User: How can a nanobody grip a small domain whose surface mixes aromatic side chains with polar loops? The target is an SH3b domain-containing protein from Streptomyces.

Target sequence: MALRSAPNRGSQIIRFAHRGDAVSIFCKTGGETVQGNPLWYLLTDGTWAWGAARYIDTIGPAPRWC

Starting nanobody: QVQLAESGGGLVQAGGSLRLSCAASGRTDSIIVMGWFRQAPGKERDFVAGIYSSSGYIYYADSVKGRFTITRDNYKNTLYLQMDSLKPEDTAVYYCKGMARTPNRRNSYQVWGQGTLVTVSS

Predicted starting complex, target first:
Amino acid sequence: MALRSAPNRGSQIIRFAHRGDAVSIFCKTGGETVQGNPLWYLLTDGTWAWGAARYIDTIGPAPRWC
Amino acid sequence: QVQLAESGGGLVQAGGSLRLSCAASGRTDSIIVMGWFRQAPGKERDFVAGIYSSSGYIYYADSVKGRFTITRDNYKNTLYLQMDSLKPEDTAVYYCKGMARTPNRRNSYQVWGQGTLVTVSS
């Protein structure tokens, strides 16, 4: 999936994450709705990039709001 | 547009303390989030702590929670990392990193500092 410069699919793609990649979530915010899910995660794994929450399974405590 | 400069690194004994500074300049009102990352020799760059500019939300990596404190001085546009109870495994180059809005506010870009070395001796 594409990780982006803003919480919407019209923003610049910074990088791609693949099935099974582990990512670290900094916080969540609202953005463009993707398949019924309006949430986006800000990731901390070496870049500050947004991923649509629809495609990210969380492990552990729920991410906090930005 | 935004520039970041770290300072405060050095040599310290285990159990000691250091405070790192990251001075932001340029279009500092465009900064969305700032944080600290570190890279130990032979290892990947790891997240340490971050602060989201508009809300003040702070998040720490588990390895530093309770020992490190991130703060921001809005007047000086400076991010701080207070590091207490330092351990040899905290030895790394510490980088300040931010994400800032582009002038048209439709996108963002990343900015790194040059890094500051922290060495914790046993």
């Amino acid at each position: 999936m594409a990780l982006r410069s803003a919480p919407n699919r019209g923003s610049q793609i910074i990088r791609f994450a693949h099935r099974g990649d582990a990512v670290s979530i900094f916080c969540k915010t609202g953005g463009e709705t993707v398949q019924g899910n309006p949430l986006w995660y800000l990731l901390t794994d070496g870049t500050w990039a947004w991923g649509a929450a629809r495609y990210i399974d969380t492990i552990g405590p729920a991410p906090r709001w930005c | 547009q935004v520039q970041l400069a770290e300072s405060g690194g050095g040599l310290v004994q285990a159990g000691g303390s250091l405070r790192l500074s990251c001075a932001a300049s340029g279009r500092t009102d465009s900064i969305i989030v700032m944080g600290w990352f570190r890279q130990a020799p032979g290892k990947e760059r790891d997240f340490v702590a971050g602060i989201y500019s508009s809300s003040g939300y702070i998040y720490y990596a588990d390895s530093v929670k309770g020992r490190f404190t991130i703060t921001r001085d809005n007047y000086k546009n400076t991010l701080y990392l207070q590091m207490d109870s330092l351990k040899p495994e905290d030895t790394a180059v510490y980088y300040c990193k931010g994400m800032a809005r582009t002038p048209n506010r439709r996108n963002s870009y990343q900015v790194w500092g040059q890094g500051t070395l922290v060495t914790v001796s046993s």

Reply: It has to cover greasy rings while giving nearby polar groups partners to replace the water they lose. All structures and binding outcomes here are a model's predictions, not measurements. Numbering runs sequentially along each chain, without an antibody scheme. Each candidate is compared with the baseline, the best design so far.

User: Binder Gly50 grazes target Phe26, while binder Ser55 hydrogen-bonds to the target's Cys66 backbone, and binder Asn107 to its Ser5 and Gln12 backbone. Could G50L+S55G+N107R give a tighter hold?

Reply: No, the predicted hold is far looser, so the starting design stays. No reliable pose emerges. Crowding or lost hydrogen bonds could be responsible, but no single substitution can be blamed.

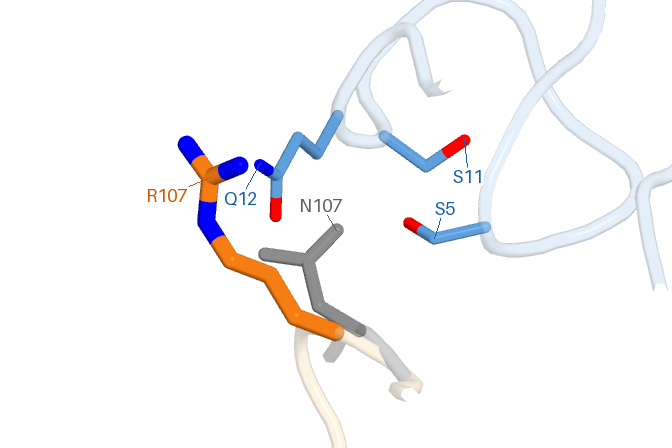
N107R laid onto the earlier pose near target Ser5, Ser11 and Gln12, with the old side chain gray, the new one orange and target residues blue. Throughout, dashed lines are the polar contacts of just the one model drawn; the text goes by what most predictions agree on, which may be fewer bonds.

User: Tyr59, in the binder's CDR2 loop, rests against target Phe26. Is the Y59I variant a poorer binder than the baseline?

Reply: Yes, it is predicted to be poorer and is dropped. Its placement is uncertain, but branched isoleucine may fit awkwardly where the flat ring lay.

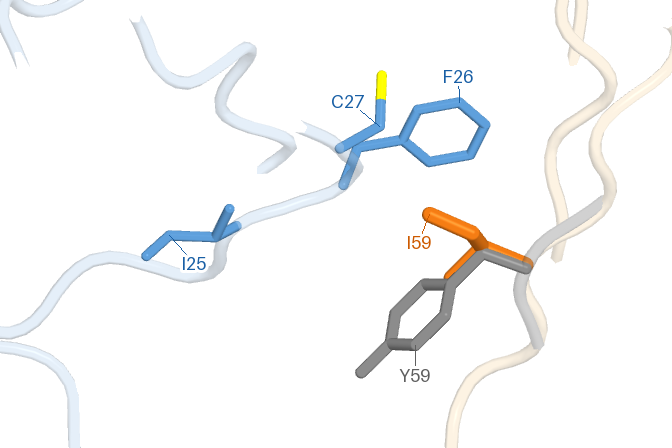
Y59I overlaid on the earlier pose, beside target Ile25, Phe26 and Cys27.

User: Met99, in the binder's CDR3, lies against target Trp48. With M99V, does the binder become less sticky?

Reply: Yes, less sticky in the prediction, so methionine stays. The model settles on no clear pose; valine may be too short to cover the indole ring.

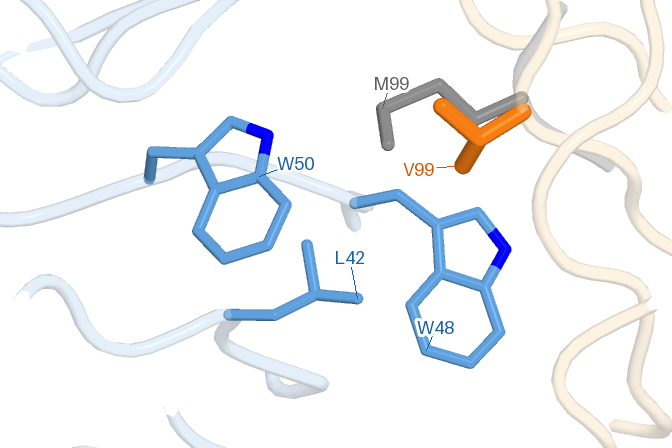
M99V overlaid on the earlier pose, with target Leu42, Trp48 and Trp50.

User: Weaker or stronger: the binder with M99W, at that same contact with target Trp48?

Reply: Much weaker, as modelled, and it is discarded without a dependable pose. Taken with valine, this suggests the spot needs methionine's slender, flexible reach more than hydrophobic bulk.

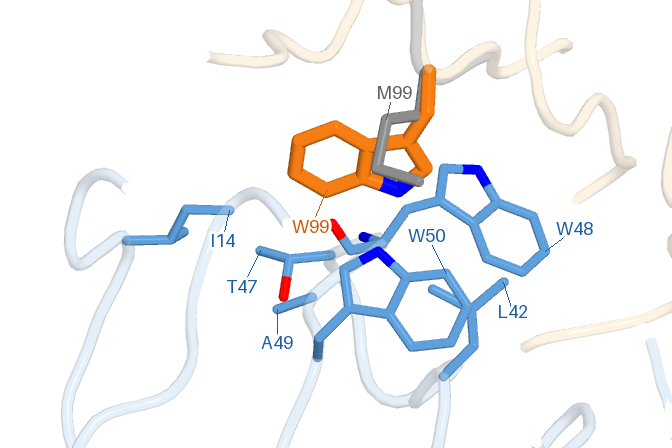
M99W overlaid on the earlier pose, among target residues including Leu42, Trp48 and Trp50.

User: Binder Tyr59 leans on target Phe26, binder Gly98 skims target Trp48, and binder Ser108 touches target Ser5 and hydrogen-bonds to its backbone. Could Y59G+G98A+S108Q tighten the hold?

Reply: Yes, the computed hold is tighter, making this the baseline. Gln108 reaches the target's Ser5 and Ala6 and hydrogen-bonds to its Trp50, while Gly59 and Ala98 make little contact. Binder Phe37, Lys97 and Gln110 all gain contact with target Thr47. The binder loses Tyr52's packing on target Phe26, and the hydrogen bonds from Ser55 and Lys97 to the target's Cys66 and Gly46 backbones. Glutamine's longer reach may help, but the credit belongs to the trio.

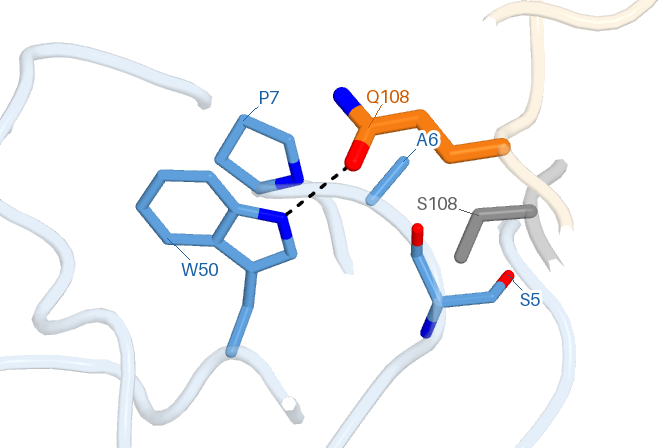
S108Q with target Ser5, Ala6, Pro7 and Trp50.

User: Binder Tyr57, in CDR2, sits against the target's Phe26, Cys27 and Arg64 and hydrogen-bonds to the Phe26 backbone. Is Y57F a poorer binder?

Reply: No, it is predicted to be equivalent, and tyrosine stays. Phenylalanine keeps the packing but loses the hydrogen bond, while binder Ser55 regains its bond to target Cys66. The ring probably matters more than the hydroxyl.

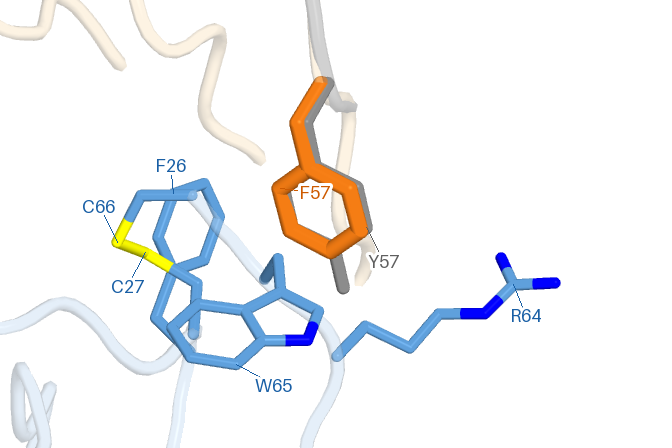
Y57F with target Phe26, Cys27, Arg64, Trp65 and Cys66.

User: Binder Arg106, in CDR3, only brushes target Ala6 and Asn8. Does R106I make the binder less sticky?

Reply: No, it is modelled as about equally sticky, so the baseline stands. Isoleucine is just as peripheral, which suggests this side chain contributes little.

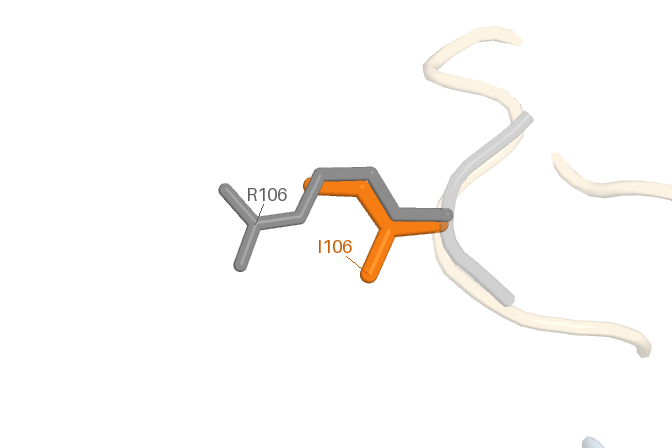
R106I, with no target residue close enough to be drawn.

User: Binder Val33, in CDR1, contacts target Trp48; binder Gly50 grazes target Phe26; and binder Tyr52 lies on target Cys27 and Cys66. Weaker or stronger with V33I+G50Y+Y52L?

Reply: Far weaker in the prediction, so none is kept. No convincing pose forms. Both candidates that enlarge Gly50 fare badly, hinting at limited room there, though each carries other substitutions.

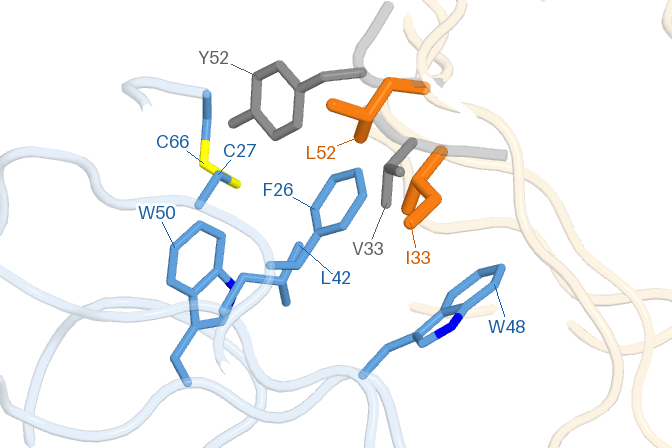
Y52L and V33I with target residues including Phe26, Cys27, Trp48 and Cys66.

User: Besides Tyr52 on those target cysteines, binder Ser55 and Gly59 lightly touch target Cys66 and Phe26, respectively. Could Y52W+S55T+G59S give a tighter hold?

Reply: No, a looser hold is expected, and the baseline remains. The pose is unresolved. All three side chains grow, so crowding along CDR2 is plausible, but their effects cannot be separated.

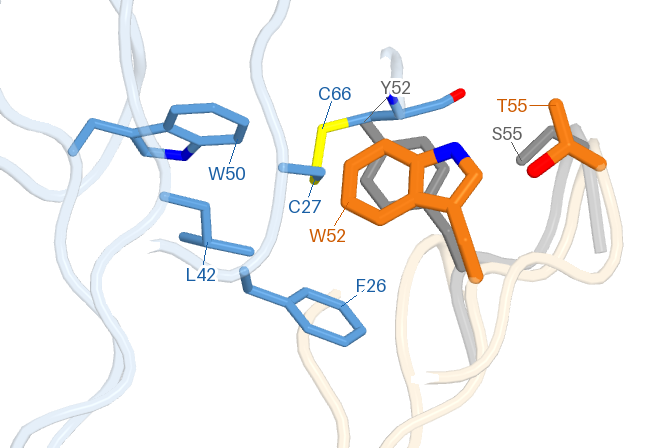
Y52W and S55T with target residues including Phe26, Cys27 and Cys66.

User: In the baseline, binder Asn107 only skims the target's Ser5, Ala6, Ser11 and Gln12. Is N107Y a poorer binder?

Reply: No, an equivalent one by prediction, and it is not adopted. Tyrosine finds no lasting contact, so it apparently trades one marginal residue for another.

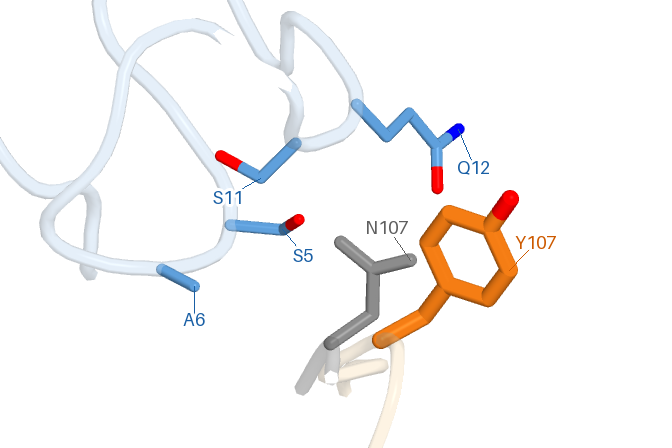
N107Y with target Ser5, Ala6, Ser11 and Gln12.

User: With N107S, replacing that same lightly touching asparagine, does the binder become less sticky?

Reply: No, its computed stickiness is similar, and nothing is carried forward. Serine just brushes the target's Ser5, Ala6 and Ser11, perhaps too short to bond firmly.

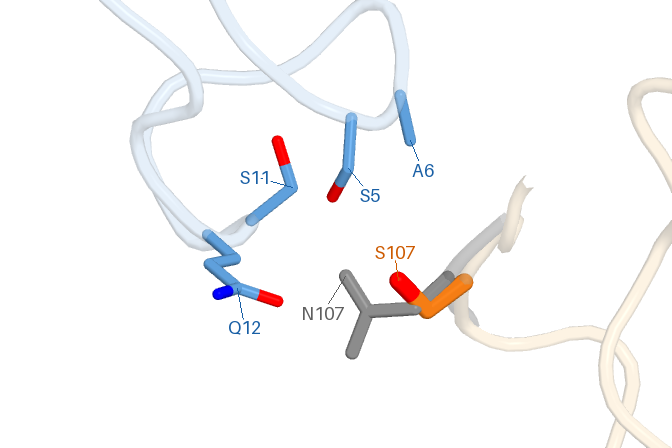
N107S with target Ser5, Ala6, Ser11 and Gln12.

User: Weaker or stronger: N107D, facing the same target loop?

Reply: Stronger, the model predicts, and it becomes the baseline. Asp107 hydrogen-bonds to target Ser5 and rests against target Ser11, and binder Ser55 again bonds to the target's Cys66 backbone. Aspartate is about asparagine's size, but its carboxylate is a stronger hydrogen-bond acceptor. That probably suits this serine-bearing loop better than the neutral side chains do.

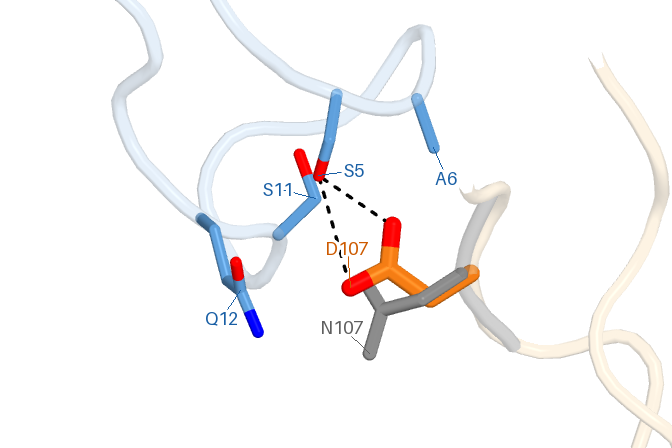
N107D with target Ser5, Ala6, Ser11 and Gln12.

User: Binder Ala98 makes only glancing contact with target Trp48. Could the reversion A98G tighten the hold?

Reply: No, the predicted hold stays similar, and alanine remains. Glycine touches just as lightly, and binder Tyr52 picks up target Leu42. The methyl group seems dispensable, which points toward positions 59 and 108 for the trio's earlier gain.

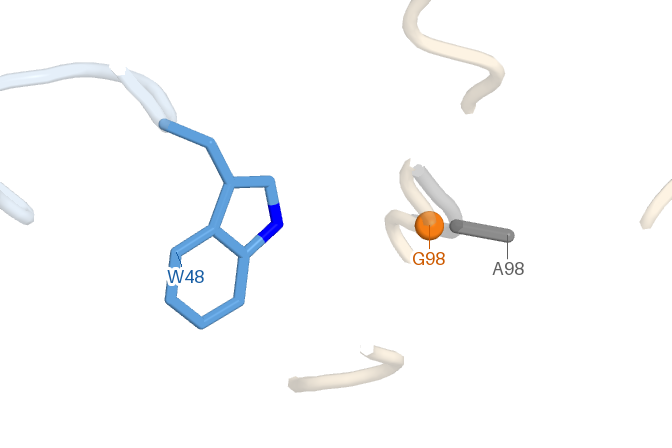
A98G beside target Trp48.

User: Binder Ile51, in CDR2, hardly reaches target Phe26. Is I51L a poorer binder?

Reply: No, it is modelled as equivalent, so isoleucine stays. Leucine is equally marginal, and moving the branch presumably changes little that the target meets.

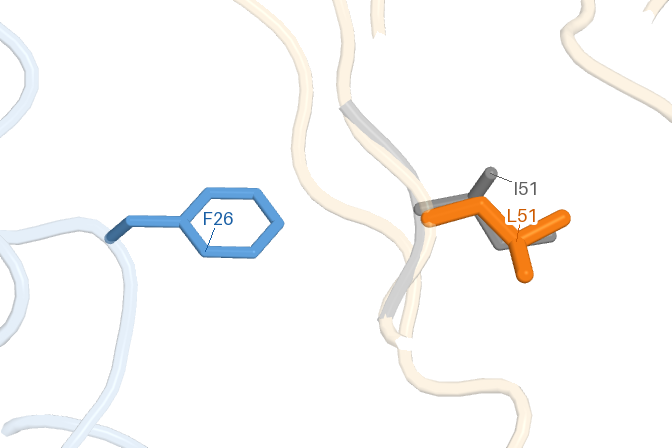
I51L beside target Phe26.

User: Binder Gln110, in CDR3, lies against target Trp48 and hydrogen-bonds to both its backbone and target Thr47. Does Q110M make the binder less sticky?

Reply: Yes, less sticky as computed, so glutamine is retained. Methionine keeps the packing but loses both hydrogen bonds, and a new bond from binder Asp107 to the target's Gln12 backbone evidently does not compensate. The likely cost is covering polar target groups without offering them a partner.

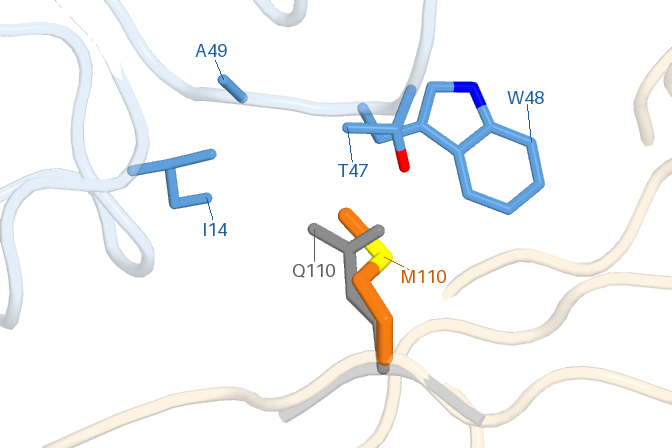
Q110M with target Ile14, Thr47, Trp48 and Ala49.

User: Binder Lys97, at the base of CDR3, hydrogen-bonds to target Thr47 and lies along target Trp48. Weaker or stronger with K97S?

Reply: Much stronger in the prediction, and it is kept. Ser97 hydrogen-bonds to target Trp48. Binder Val33 gains packing on target Phe26 and Leu42, and framework Arg45 bonds to the target's Gly46 backbone, although binder Met99 loses contact with target Leu42 and Trp50. Removing a long, charged side chain may spare the cost of burying it and let the surfaces settle closer.

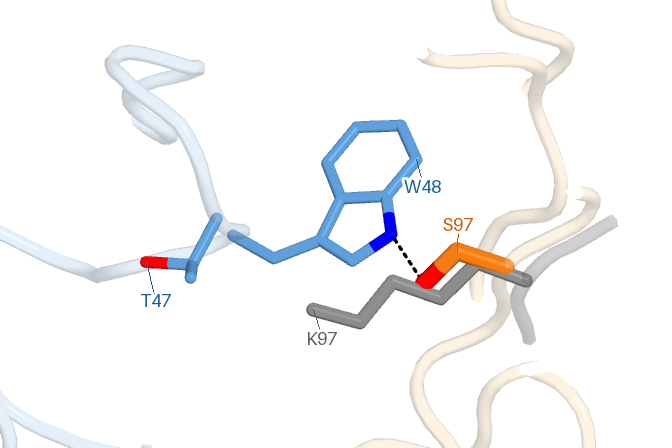
K97S with target Thr47 and Trp48.

User: Which design is best overall, and what does this target want?

Reply: The best carries Y59G+K97S+G98A+N107D+S108Q. It is predicted to bind far better than the start, with a confidently modelled interface.

Final sequence: QVQLAESGGGLVQAGGSLRLSCAASGRTDSIIVMGWFRQAPGKERDFVAGIYSSSGYIGYADSVKGRFTITRDNYKNTLYLQMDSLKPEDTAVYYCSAMARTPNRRDQYQVWGQGTLVTVSS

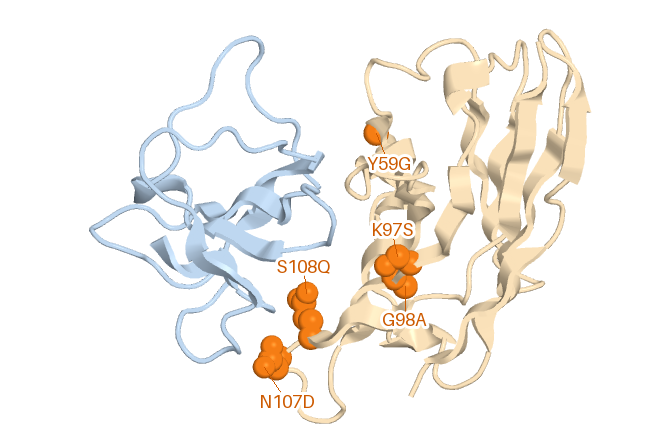
The final complex, with the target pale blue, the binder pale orange and the side chains that differ from the start as orange spheres.

The predictions favor close-fitting hydrophobic cover for the target's Phe26, Leu42 and Trp48. The binder supplies it through Val33, framework Phe37 and Phe47, and flexible Met99, while the rings of its Tyr52 and Tyr57 extend the contact around target Cys27.

Alongside that cover, they favor well-placed polar groups on the binder: small Ser97 for target Trp48, Gln110 for that residue's backbone, and acidic Asp107 for the target's Ser5 loop. Binder Gln108 bonds to target Trp50, though it is never tested alone.

Binder positions 51, 98 and 106 tolerate the substitutions tried. The predictions argue against valine or tryptophan at 99, isoleucine at 59, lysine at 97 and methionine at 110, and, less certainly, against enlarging Gly50 or replacing Tyr52.